User: The target is an antibiotic biosynthesis monooxygenase from Actinacidiphila oryziradicis, and the binder is a nanobody. Both chains are numbered sequentially.
Target sequence: MPMQFQPDFARAGLDATSAAARDTRAFAGSTGVRVIVDEKDPAHVIVVEQWETESHDAAYQAWRAGDGLPTDIIAMLARPATTTHFTVSLDL
Starting nanobody: QVQLQESGGGLVQPGGSLRLSCAASGTVPLGVLMGWYRQAPGKERELVASIFKSGKTDYAESVEGRFTISRDNVKNTLYLQMNSLKPEDTAMYYCRDVDRDSWGQGTQVTVSS

Here is the predicted structure of the unmutated complex.
């Protein structure tokens, strides 16, 4: 999930993202979470989440849409974030 | 579903003060996280300050020490006290209920000599 924080909230945004990533890592079916920061723009943060199954991902997304809504992250974004789903390709 | 109404904007000289208010319609409680945002001409809307129901606050660096966000959970009203106003504070100011993703219509603040 690529995120663009307001410049004044780049550090607070990263801290909130790191805290949210700890919760994500503890969620059932999480197999990894990485927080990646753009070297040229400290307000540009990418979260990469890995899930055992699509059902685990869907359960996590449902939680984030309700009780797990990350309002502090949402408030500090310069624009709405969007999620893209990927499948690993091993045809090498 | 929740309507937010800002008030208290106006024209003020540099160094002056204004107090903005935001009221929720009816008896609907304010969200857990409330925020004040602003949009200057030709710029994107930006968070100025936020406050949790608990009273925990956060401020943009550009306004820290000059602006104070507060909320009255009995009256369901959000406030922004703006002191030491500068020309760069000129913008339309918006109240947001972050939990509901609800916005007010905005109130204009103009800082000019």
């Amino acid at each position: 999930m690529p995120m663009q924080f307001q410049p004044d909230f780049a550090r607070a945004g990263l801290d909130a993202t790191s805290a949210a990533a700890r919760d994500t890592r503890a969620f059932a079916g999480s197999t990894g979470v990485r927080v990646i920061v753009d070297e040229k723009d400290p307000a540009h943060v990418i979260v990469v989440e890995q899930w055992e199954t699509e059902s685990h991902d869907a359960a996590y997304q449902a939680w984030r849409a309700g009780d797990g809504l990350p309002t502090d992250i949402i408030a500090m974004l310069a624009r709405p974030a969007t999620t893209t789903h990927f499948t690993v390709s091993l045809d090498l | 579903q929740v309507q937010l109404q800002e008030s208290g904007g106006g024209l003020v000289q540099p160094g002056g003060s204004l107090r903005l208010s935001c009221a929720a319609s009816g008896t609907v409680p304010l969200g857990v996280l409330m925020g004040w945002y602003r949009q200057a001409p030709g710029k994107e809307r930006e968070l100025v300050a936020s406050i949790f129901k608990s009273g925990k606050t956060d401020y943009a660096e550009s306004v820290e020490g000059r602006f104070t966000i507060s909320r009255d959970n009995v009256k369901n009203t959000l406030y922004l006290q703006m002191n030491s106003l500068k020309p760069e504070d000129t913008a339309m100011y918006y109240c947001r209920d972050v939990d509901r993703d609800s916005w007010g219509q905005g109130t204009q603040v103009t800082v000019s000599s």
All structures and binding outcomes discussed here are computational predictions, not laboratory measurements. The first mutation is L33->G, in CDR1. What does replacing a greasy side chain with almost nothing do?

Advisor: L33->G is expected to enhance affinity, so G33 enters the best design so far. The binder's L33 packs against the target's T71, and G33 hardly makes contact there. In exchange, the binder's F52, in CDR2, now packs on that same T71. A likely reading is that the smaller residue leaves room for the aromatic ring, which more than repays the lost leucine contact.

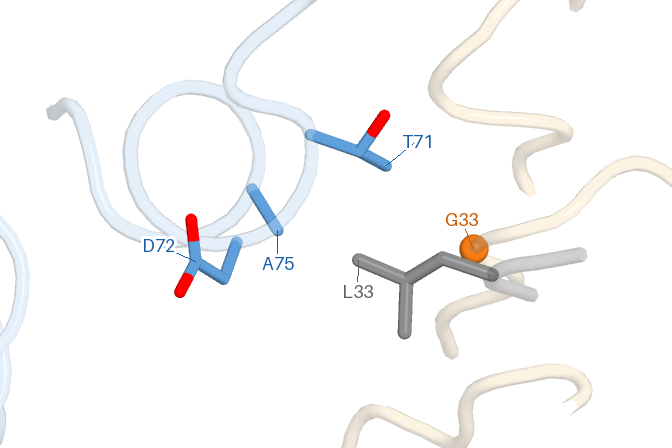
Close-up of L33->G, with the old side chain in gray, the new one in orange and the target's T71, D72 and A75 in blue. In every panel, a dashed line is a polar contact in that particular model; the text counts only contacts that most of the models share.

User: With G33 in place, the next mutation is in CDR3: D99->Q. It removes a negative charge but keeps a polar side chain of similar reach. Is that enough?

Advisor: No, D99->Q makes a poorer predicted binder, and D99 stays. In the best design so far, D99 packs on the target's L69 and hydrogen-bonds to its T71. Q99 does neither: it packs on the target's A75 instead, and the whole nanobody settles differently on the target. Glutamine can also hydrogen-bond, so polarity alone doesn't seem to replace aspartate here; the shorter, charged side chain may matter.

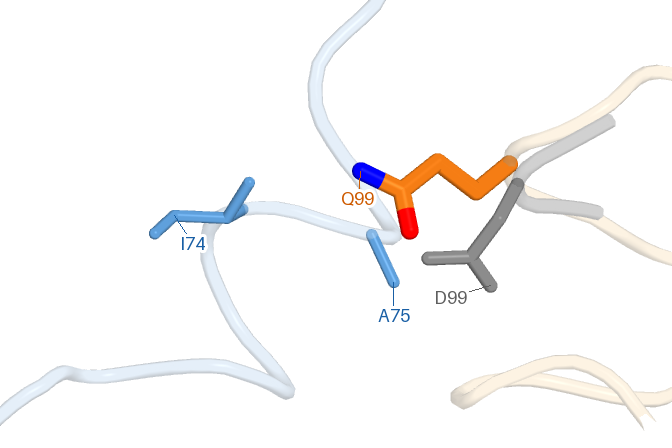
Close-up of D99->Q, with the old binder laid onto the new pose and the target's I74 and A75 drawn.

User: What about an aromatic residue at the same place, D99->Y?

Advisor: The modelled interaction gets much weaker with D99->Y, and the mutation is dropped. D99's packing on the target's L69 and its hydrogen bond to T71 have no reliable counterpart, because the model can't settle on a trustworthy placement for the Y99 variant. Tyrosine is much larger than aspartate and carries no charge, so either difference could be to blame. Without a dependable pose, the contacts can't say which.

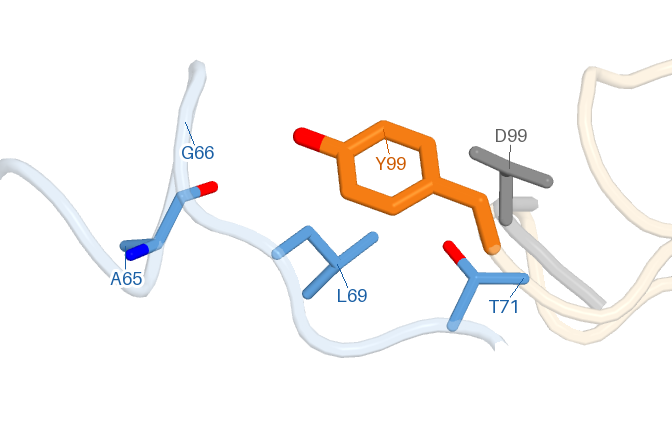
Close-up of D99->Y, with the variant laid onto the earlier design's pose and the target's A65, G66, L69 and T71 drawn.

User: Histidine sits between those two in size and is polar as well as aromatic. How does D99->H do?

Advisor: D99->H is expected to reduce affinity, so D99 remains in the best design so far. Like Q99, H99 packs on the target's A75 and gives up both the packing on L69 and the hydrogen bond to T71. None of the three replacements dependably keeps that pair of contacts. The simplest inference is that this spot favors a small, negatively charged side chain.

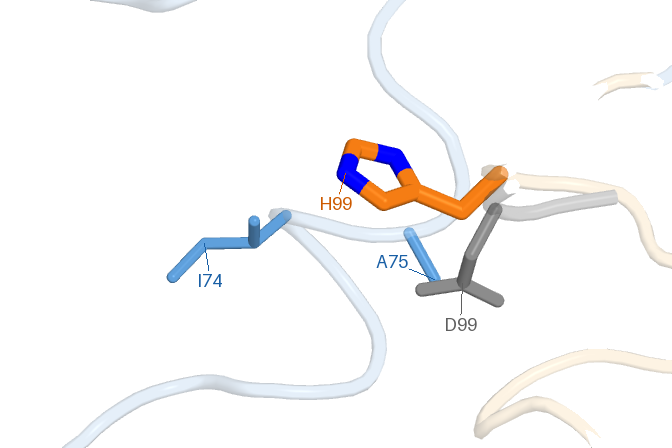
Close-up of D99->H, with the old binder laid onto the new pose and the target's I74 and A75 drawn.

User: Next is R96, at the start of CDR3. The mutation R96->W trades a long, positively charged side chain for a large aromatic one. Does the target accept it?

Advisor: R96->W is a far poorer predicted binder and isn't kept. The surprise is how little R96 appears to do beforehand: it only grazes the target's I74 and A75. With W96, the model finds no placement it can stand behind, so there are no new contacts to compare. Loss of the positive charge may contribute, but the contacts don't explain so large a drop.

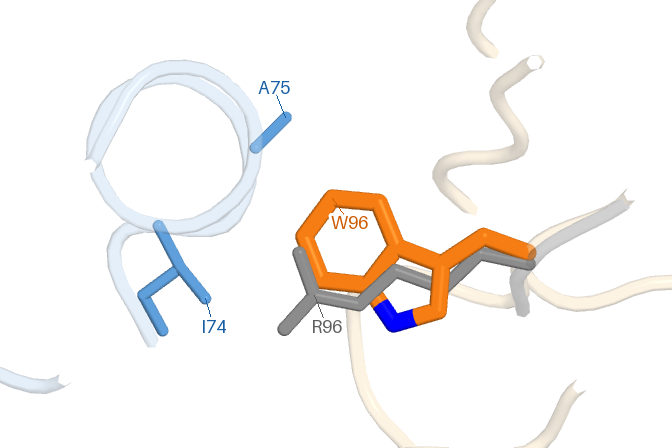
Close-up of R96->W, with the variant laid onto the earlier design's pose and the target's I74 and A75 drawn.

User: Perhaps bulk is the difficulty. R96->Q stays polar and is smaller than arginine. Is it gentler?

Advisor: It isn't: the modelled interaction again gets much weaker, and R96 stays. The light touch on the target's I74 and A75 gives way to a variant with no dependable pose. Since Q96 is polar and not especially bulky, size can't be the whole story. What glutamine and tryptophan share is the absence of arginine's positive charge, which makes that charge a reasonable suspect, though not a proven one.

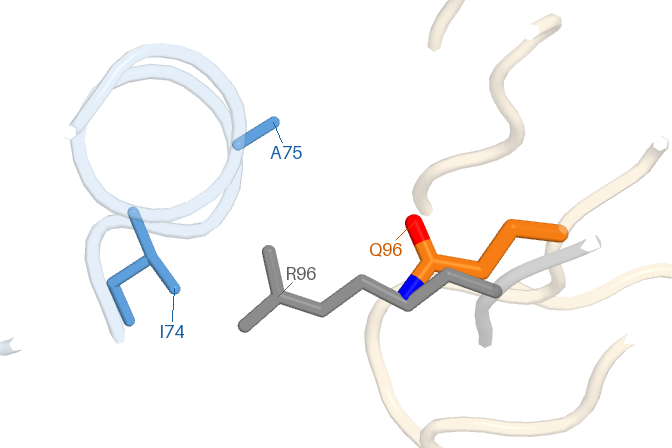
Close-up of R96->Q, with the target's I74 and A75 drawn.

User: Moving to the end of CDR2, the mutation Y59->N swaps a large aromatic side chain for a small polar one. What changes?

Advisor: Essentially nothing: Y59->N leaves the predicted affinity about level. As it brings no gain, Y59 stays in the best design so far. Y59 only brushes the target's F9, and N59 does the same. The likely reason is that the aromatic ring isn't contributing much here, so shrinking it costs little.

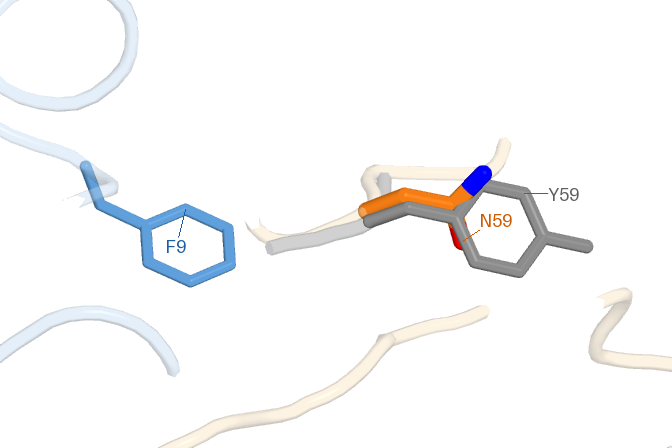
Close-up of Y59->N, with the target's F9 drawn.

User: The next mutation, F52->Y in CDR2, adds just a hydroxyl group to an aromatic ring. Can so small a change register?

Advisor: It does, as F52->Y is a better predicted binder, and Y52 joins G33 in the best design so far. The listed contacts are the same before and after: the ring packs on the target's T71 and D72. They therefore don't show where the gain comes from. One possibility is that tyrosine's added polarity suits the surroundings of these two polar residues while the useful ring is retained.

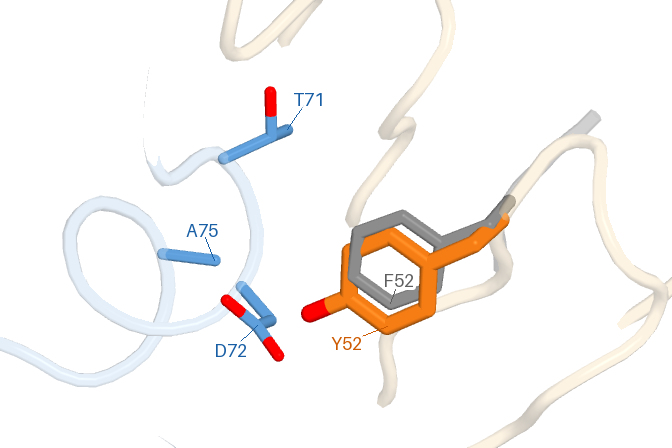
Close-up of F52->Y, with the target's T71, D72 and A75 drawn.

User: If an aromatic ring suits position 52, would a larger one suit it too? The mutation is Y52->W.

Advisor: Y52->W is expected to reduce affinity sharply, and Y52 is retained. Y52 packs on the target's T71 and D72; for W52, the model offers no pose solid enough to read contacts from. Aromatic character alone evidently doesn't satisfy this position. Tryptophan's extra bulk is a plausible obstacle, but that remains a guess without a reliable structure.

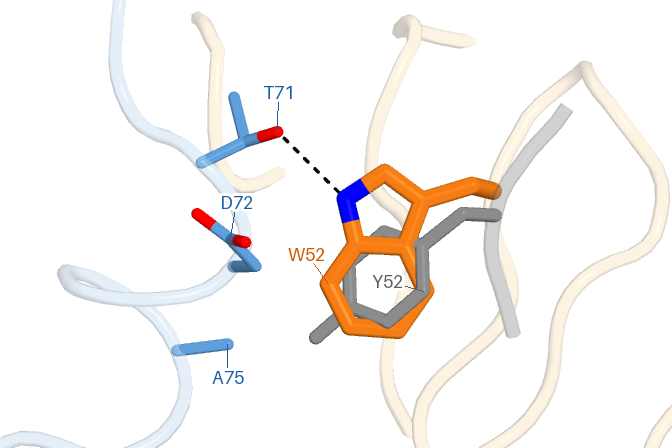
Close-up of Y52->W, with the target's T71, D72 and A75 drawn.

User: S50 also belongs to CDR2, and has no steady contact with the target. What does the mutation S50->P do?

Advisor: S50->P makes a far better predicted binder, so the best design so far now carries G33, P50 and Y52. P50 packs on the target's F9, where a compact, nonpolar residue plausibly suits the aromatic ring better than polar serine does.

The neighbors shift as well. The binder's L47 now packs on the target's Q6, Y52 moves its packing from T71 to M76 while keeping D72, and K53 gains a backbone hydrogen bond to D72. There are losses too: K56's salt bridge with D72 and A60's packing on D8. The contacts can't divide the gain among these changes.

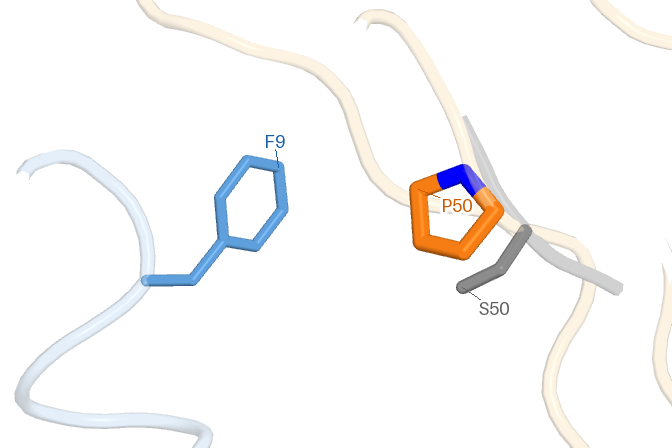
Close-up of S50->P, with the target's F9 drawn.

User: Now that the surroundings have changed, the mutation G33->L puts the original leucine back. Does it fit any better in this setting?

Advisor: G33->L is a poorer predicted binder, and G33 stays. L33 gains packing on the target's T71 and D72, and the binder's A60 gains packing on F9. Against that, L47 no longer packs on the target's Q6, E61 stops packing on D8, and R96 loses its hydrogen bond to the backbone of I74. As in the first round, a small residue at 33 seems to suit the rest of the interface better than extra leucine contact.

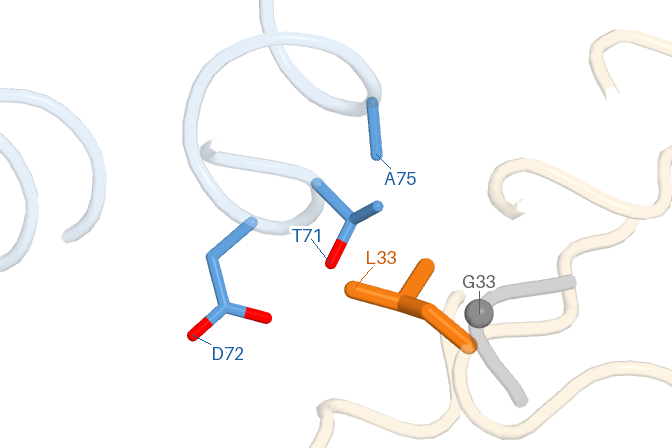
Close-up of G33->L, with the target's T71, D72 and A75 drawn.

User: K53 makes its hydrogen bond to the target's D72 through its backbone. Does its side chain matter, then? The mutation is K53->L.

Advisor: It appears to, because K53->L weakens the modelled interaction greatly and is rejected. Leucine still has a backbone, yet L53 keeps no steady contact with the target, and the hydrogen bond to D72 disappears. Y52's packing on M76 and R96's hydrogen bond to the backbone of I74 go with it. Lysine's positive charge probably suits an area containing the acidic D72, whereas leucine offers no such attraction.

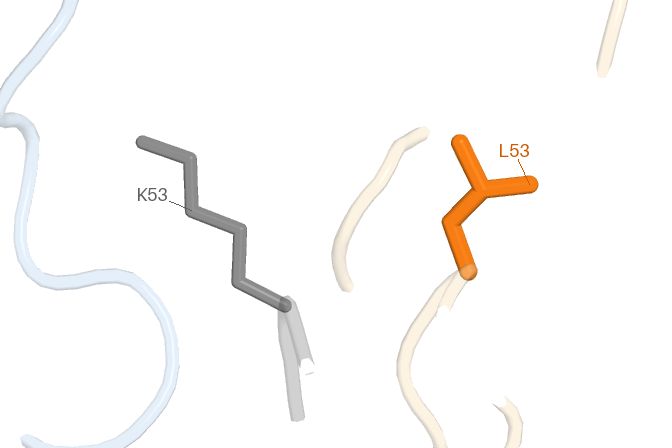
Close-up of K53->L, with the old binder laid onto the new pose and no target residue near enough to be drawn.

User: Back to position 50. P50->L remains nonpolar but adds size and flexibility. Is greasiness what counts?

Advisor: Not by itself: P50->L is expected to reduce affinity, so P50 is kept. The contact moves from the target's F9 to its A75, and R96's hydrogen bond to the backbone of I74 is lost. Leucine is thoroughly nonpolar, so the inference is that proline's compactness matters as well.

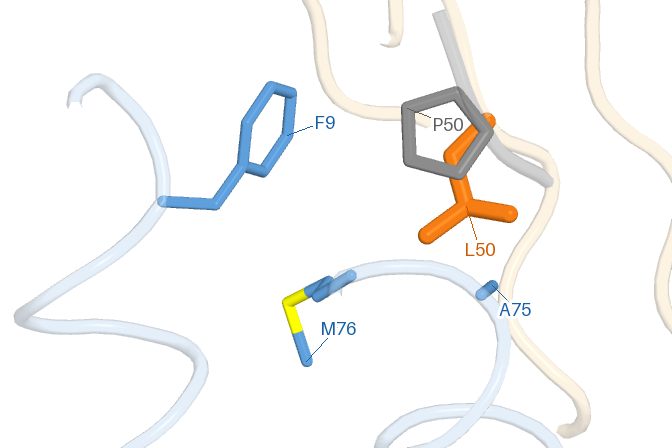
Close-up of P50->L, with the target's F9, A75 and M76 drawn.

User: An aromatic residue might stack up more contact. What happens with P50->F?

Advisor: P50->F is a much poorer predicted binder, and P50 stays. F50 does touch more of the target, packing on T71, D72 and A75, but it leaves F9. Elsewhere, L47 trades Q6 for A75, D58 gains M76 and A60 gains D8, while Y52 loses M76 and K53 loses its backbone hydrogen bond to D72. The large ring probably displaces an arrangement that works better than its own added contacts.

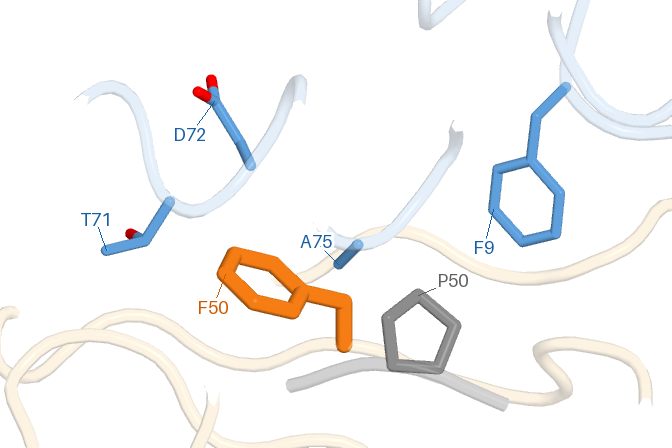
Close-up of P50->F, with the target's F9, T71, D72 and A75 drawn.

User: R96 now hydrogen-bonds to the backbone of the target's I74. The mutation R96->P removes the long charged side chain and brings in a rigid residue. What follows?

Advisor: The predicted affinity falls steeply with R96->P, and R96 remains. P96 has no steady contact with the target, and the hydrogen bond to I74 is gone. New packing of A60 on F9 and D99 on L69 doesn't make up for it. Proline's side chain can't supply that hydrogen bond or arginine's charge, which fits the earlier losses with tryptophan and glutamine.

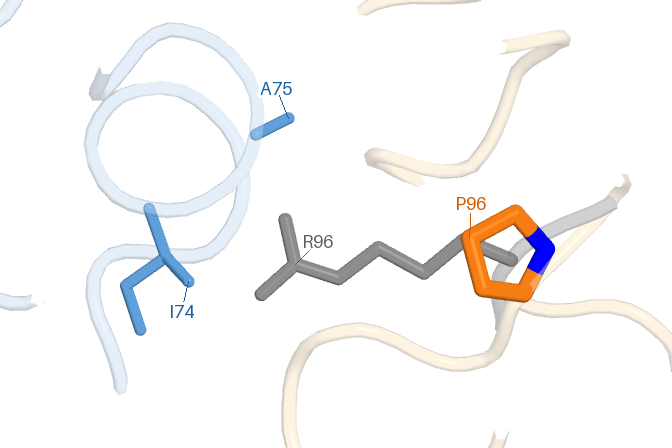
Close-up of R96->P, with the target's I74 and A75 drawn.

User: Position 59 tolerated a smaller side chain earlier. Does it tolerate a larger one, Y59->W?

Advisor: Y59->W makes a poorer predicted binder, so Y59 stays. W59 still only skims the target's F9, as Y59 does, and the differences lie around it. K53 gains a hydrogen bond to the backbone of L69, and A60 packs on D8 and F9. Meanwhile L47 loses Q6, D58 loses F9, and R96 loses its hydrogen bond to the backbone of I74. Tryptophan's added bulk may disturb these neighbors without earning any firmer contact of its own.

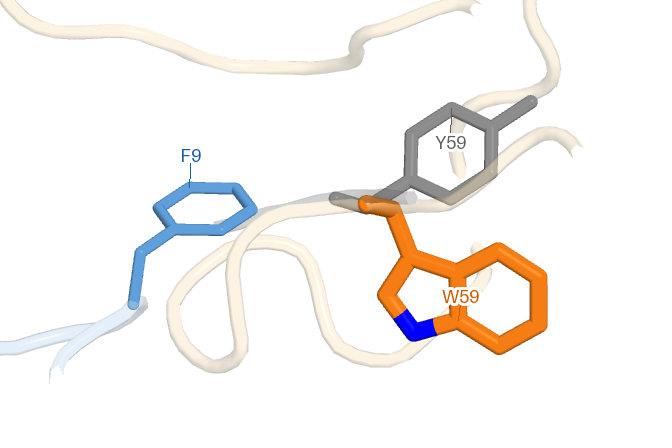
Close-up of Y59->W, with the target's F9 drawn.

User: What if position 52 goes small and polar instead, with Y52->S?

Advisor: Y52->S is expected to reduce affinity severely and isn't carried forward. Y52 packs on the target's D72 and M76, while S52 reaches nothing steadily. K53's backbone hydrogen bond to D72 is lost too, and A60's new packing on F9 is little compensation. Serine keeps a hydroxyl but has no ring, so polarity without aromatic bulk seems insufficient here.

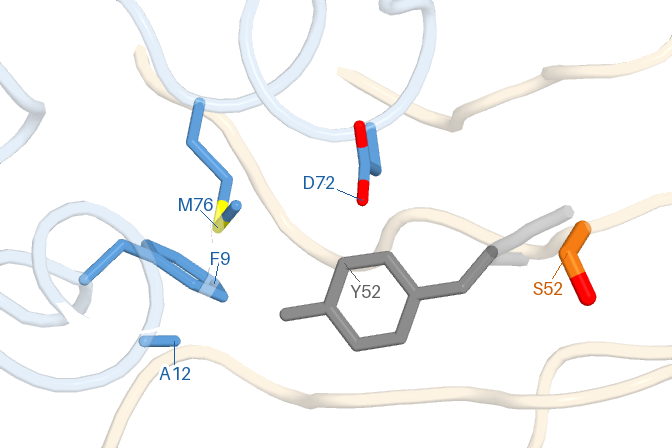
Close-up of Y52->S, with the target's F9, A12, D72 and M76 drawn.

User: Which design is the overall best, and what does this target want from a binder?

Advisor: The overall best combines L33->G, S50->P and F52->Y, and is a far better predicted binder than the start.
Final nanobody: QVQLQESGGGLVQPGGSLRLSCAASGTVPLGVGMGWYRQAPGKERELVAPIYKSGKTDYAESVEGRFTISRDNVKNTLYLQMNSLKPEDTAMYYCRDVDRDSWGQGTQVTVSS

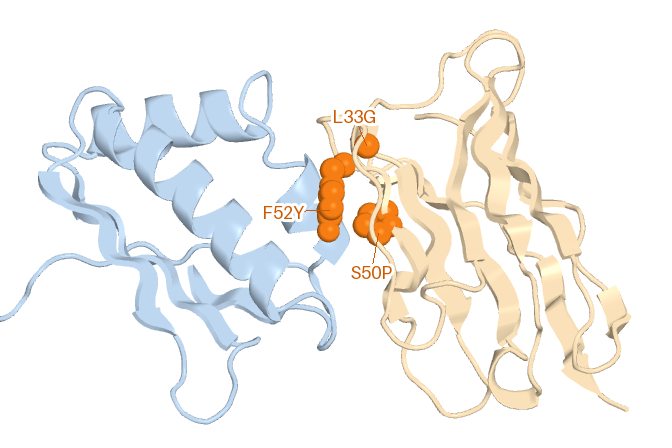
The whole final complex, with the target in pale blue, the binder in pale orange and the changed side chains as orange spheres.

The predictions favor a compact CDR2 contact beside a well-sized aromatic one. At 50, proline packs on the target's F9; serine, leucine and phenylalanine all do worse. At 52, tyrosine packs on D72 and M76, ahead of phenylalanine, with tryptophan and serine far behind. At 33, glycine beats leucine in both settings tried, so extra contact there is best avoided.

Two positive residues look worth keeping: K53, by the target's D72, and R96, which hydrogen-bonds to the backbone of I74. The single replacement tried at K53 and all three at R96 are much worse. D99 also outperforms its three replacements, but those rounds precede P50, and D99 has no listed contact in the final interface, so that lesson is less certain. Position 59 accepts asparagine but not tryptophan, which argues against bulk.

The rest of the interface is untested by mutation. Y37 hydrogen-bonds to the backbone of A75, L47 packs on Q6, F9 and M76, V98 packs on T71, I74 and A75, and D58 packs on F9. E61 makes a backbone hydrogen bond to D8, though its negative charge lies near that residue's own. Overall, the predictions favor fitting side chains to this surface over simply adding bulk.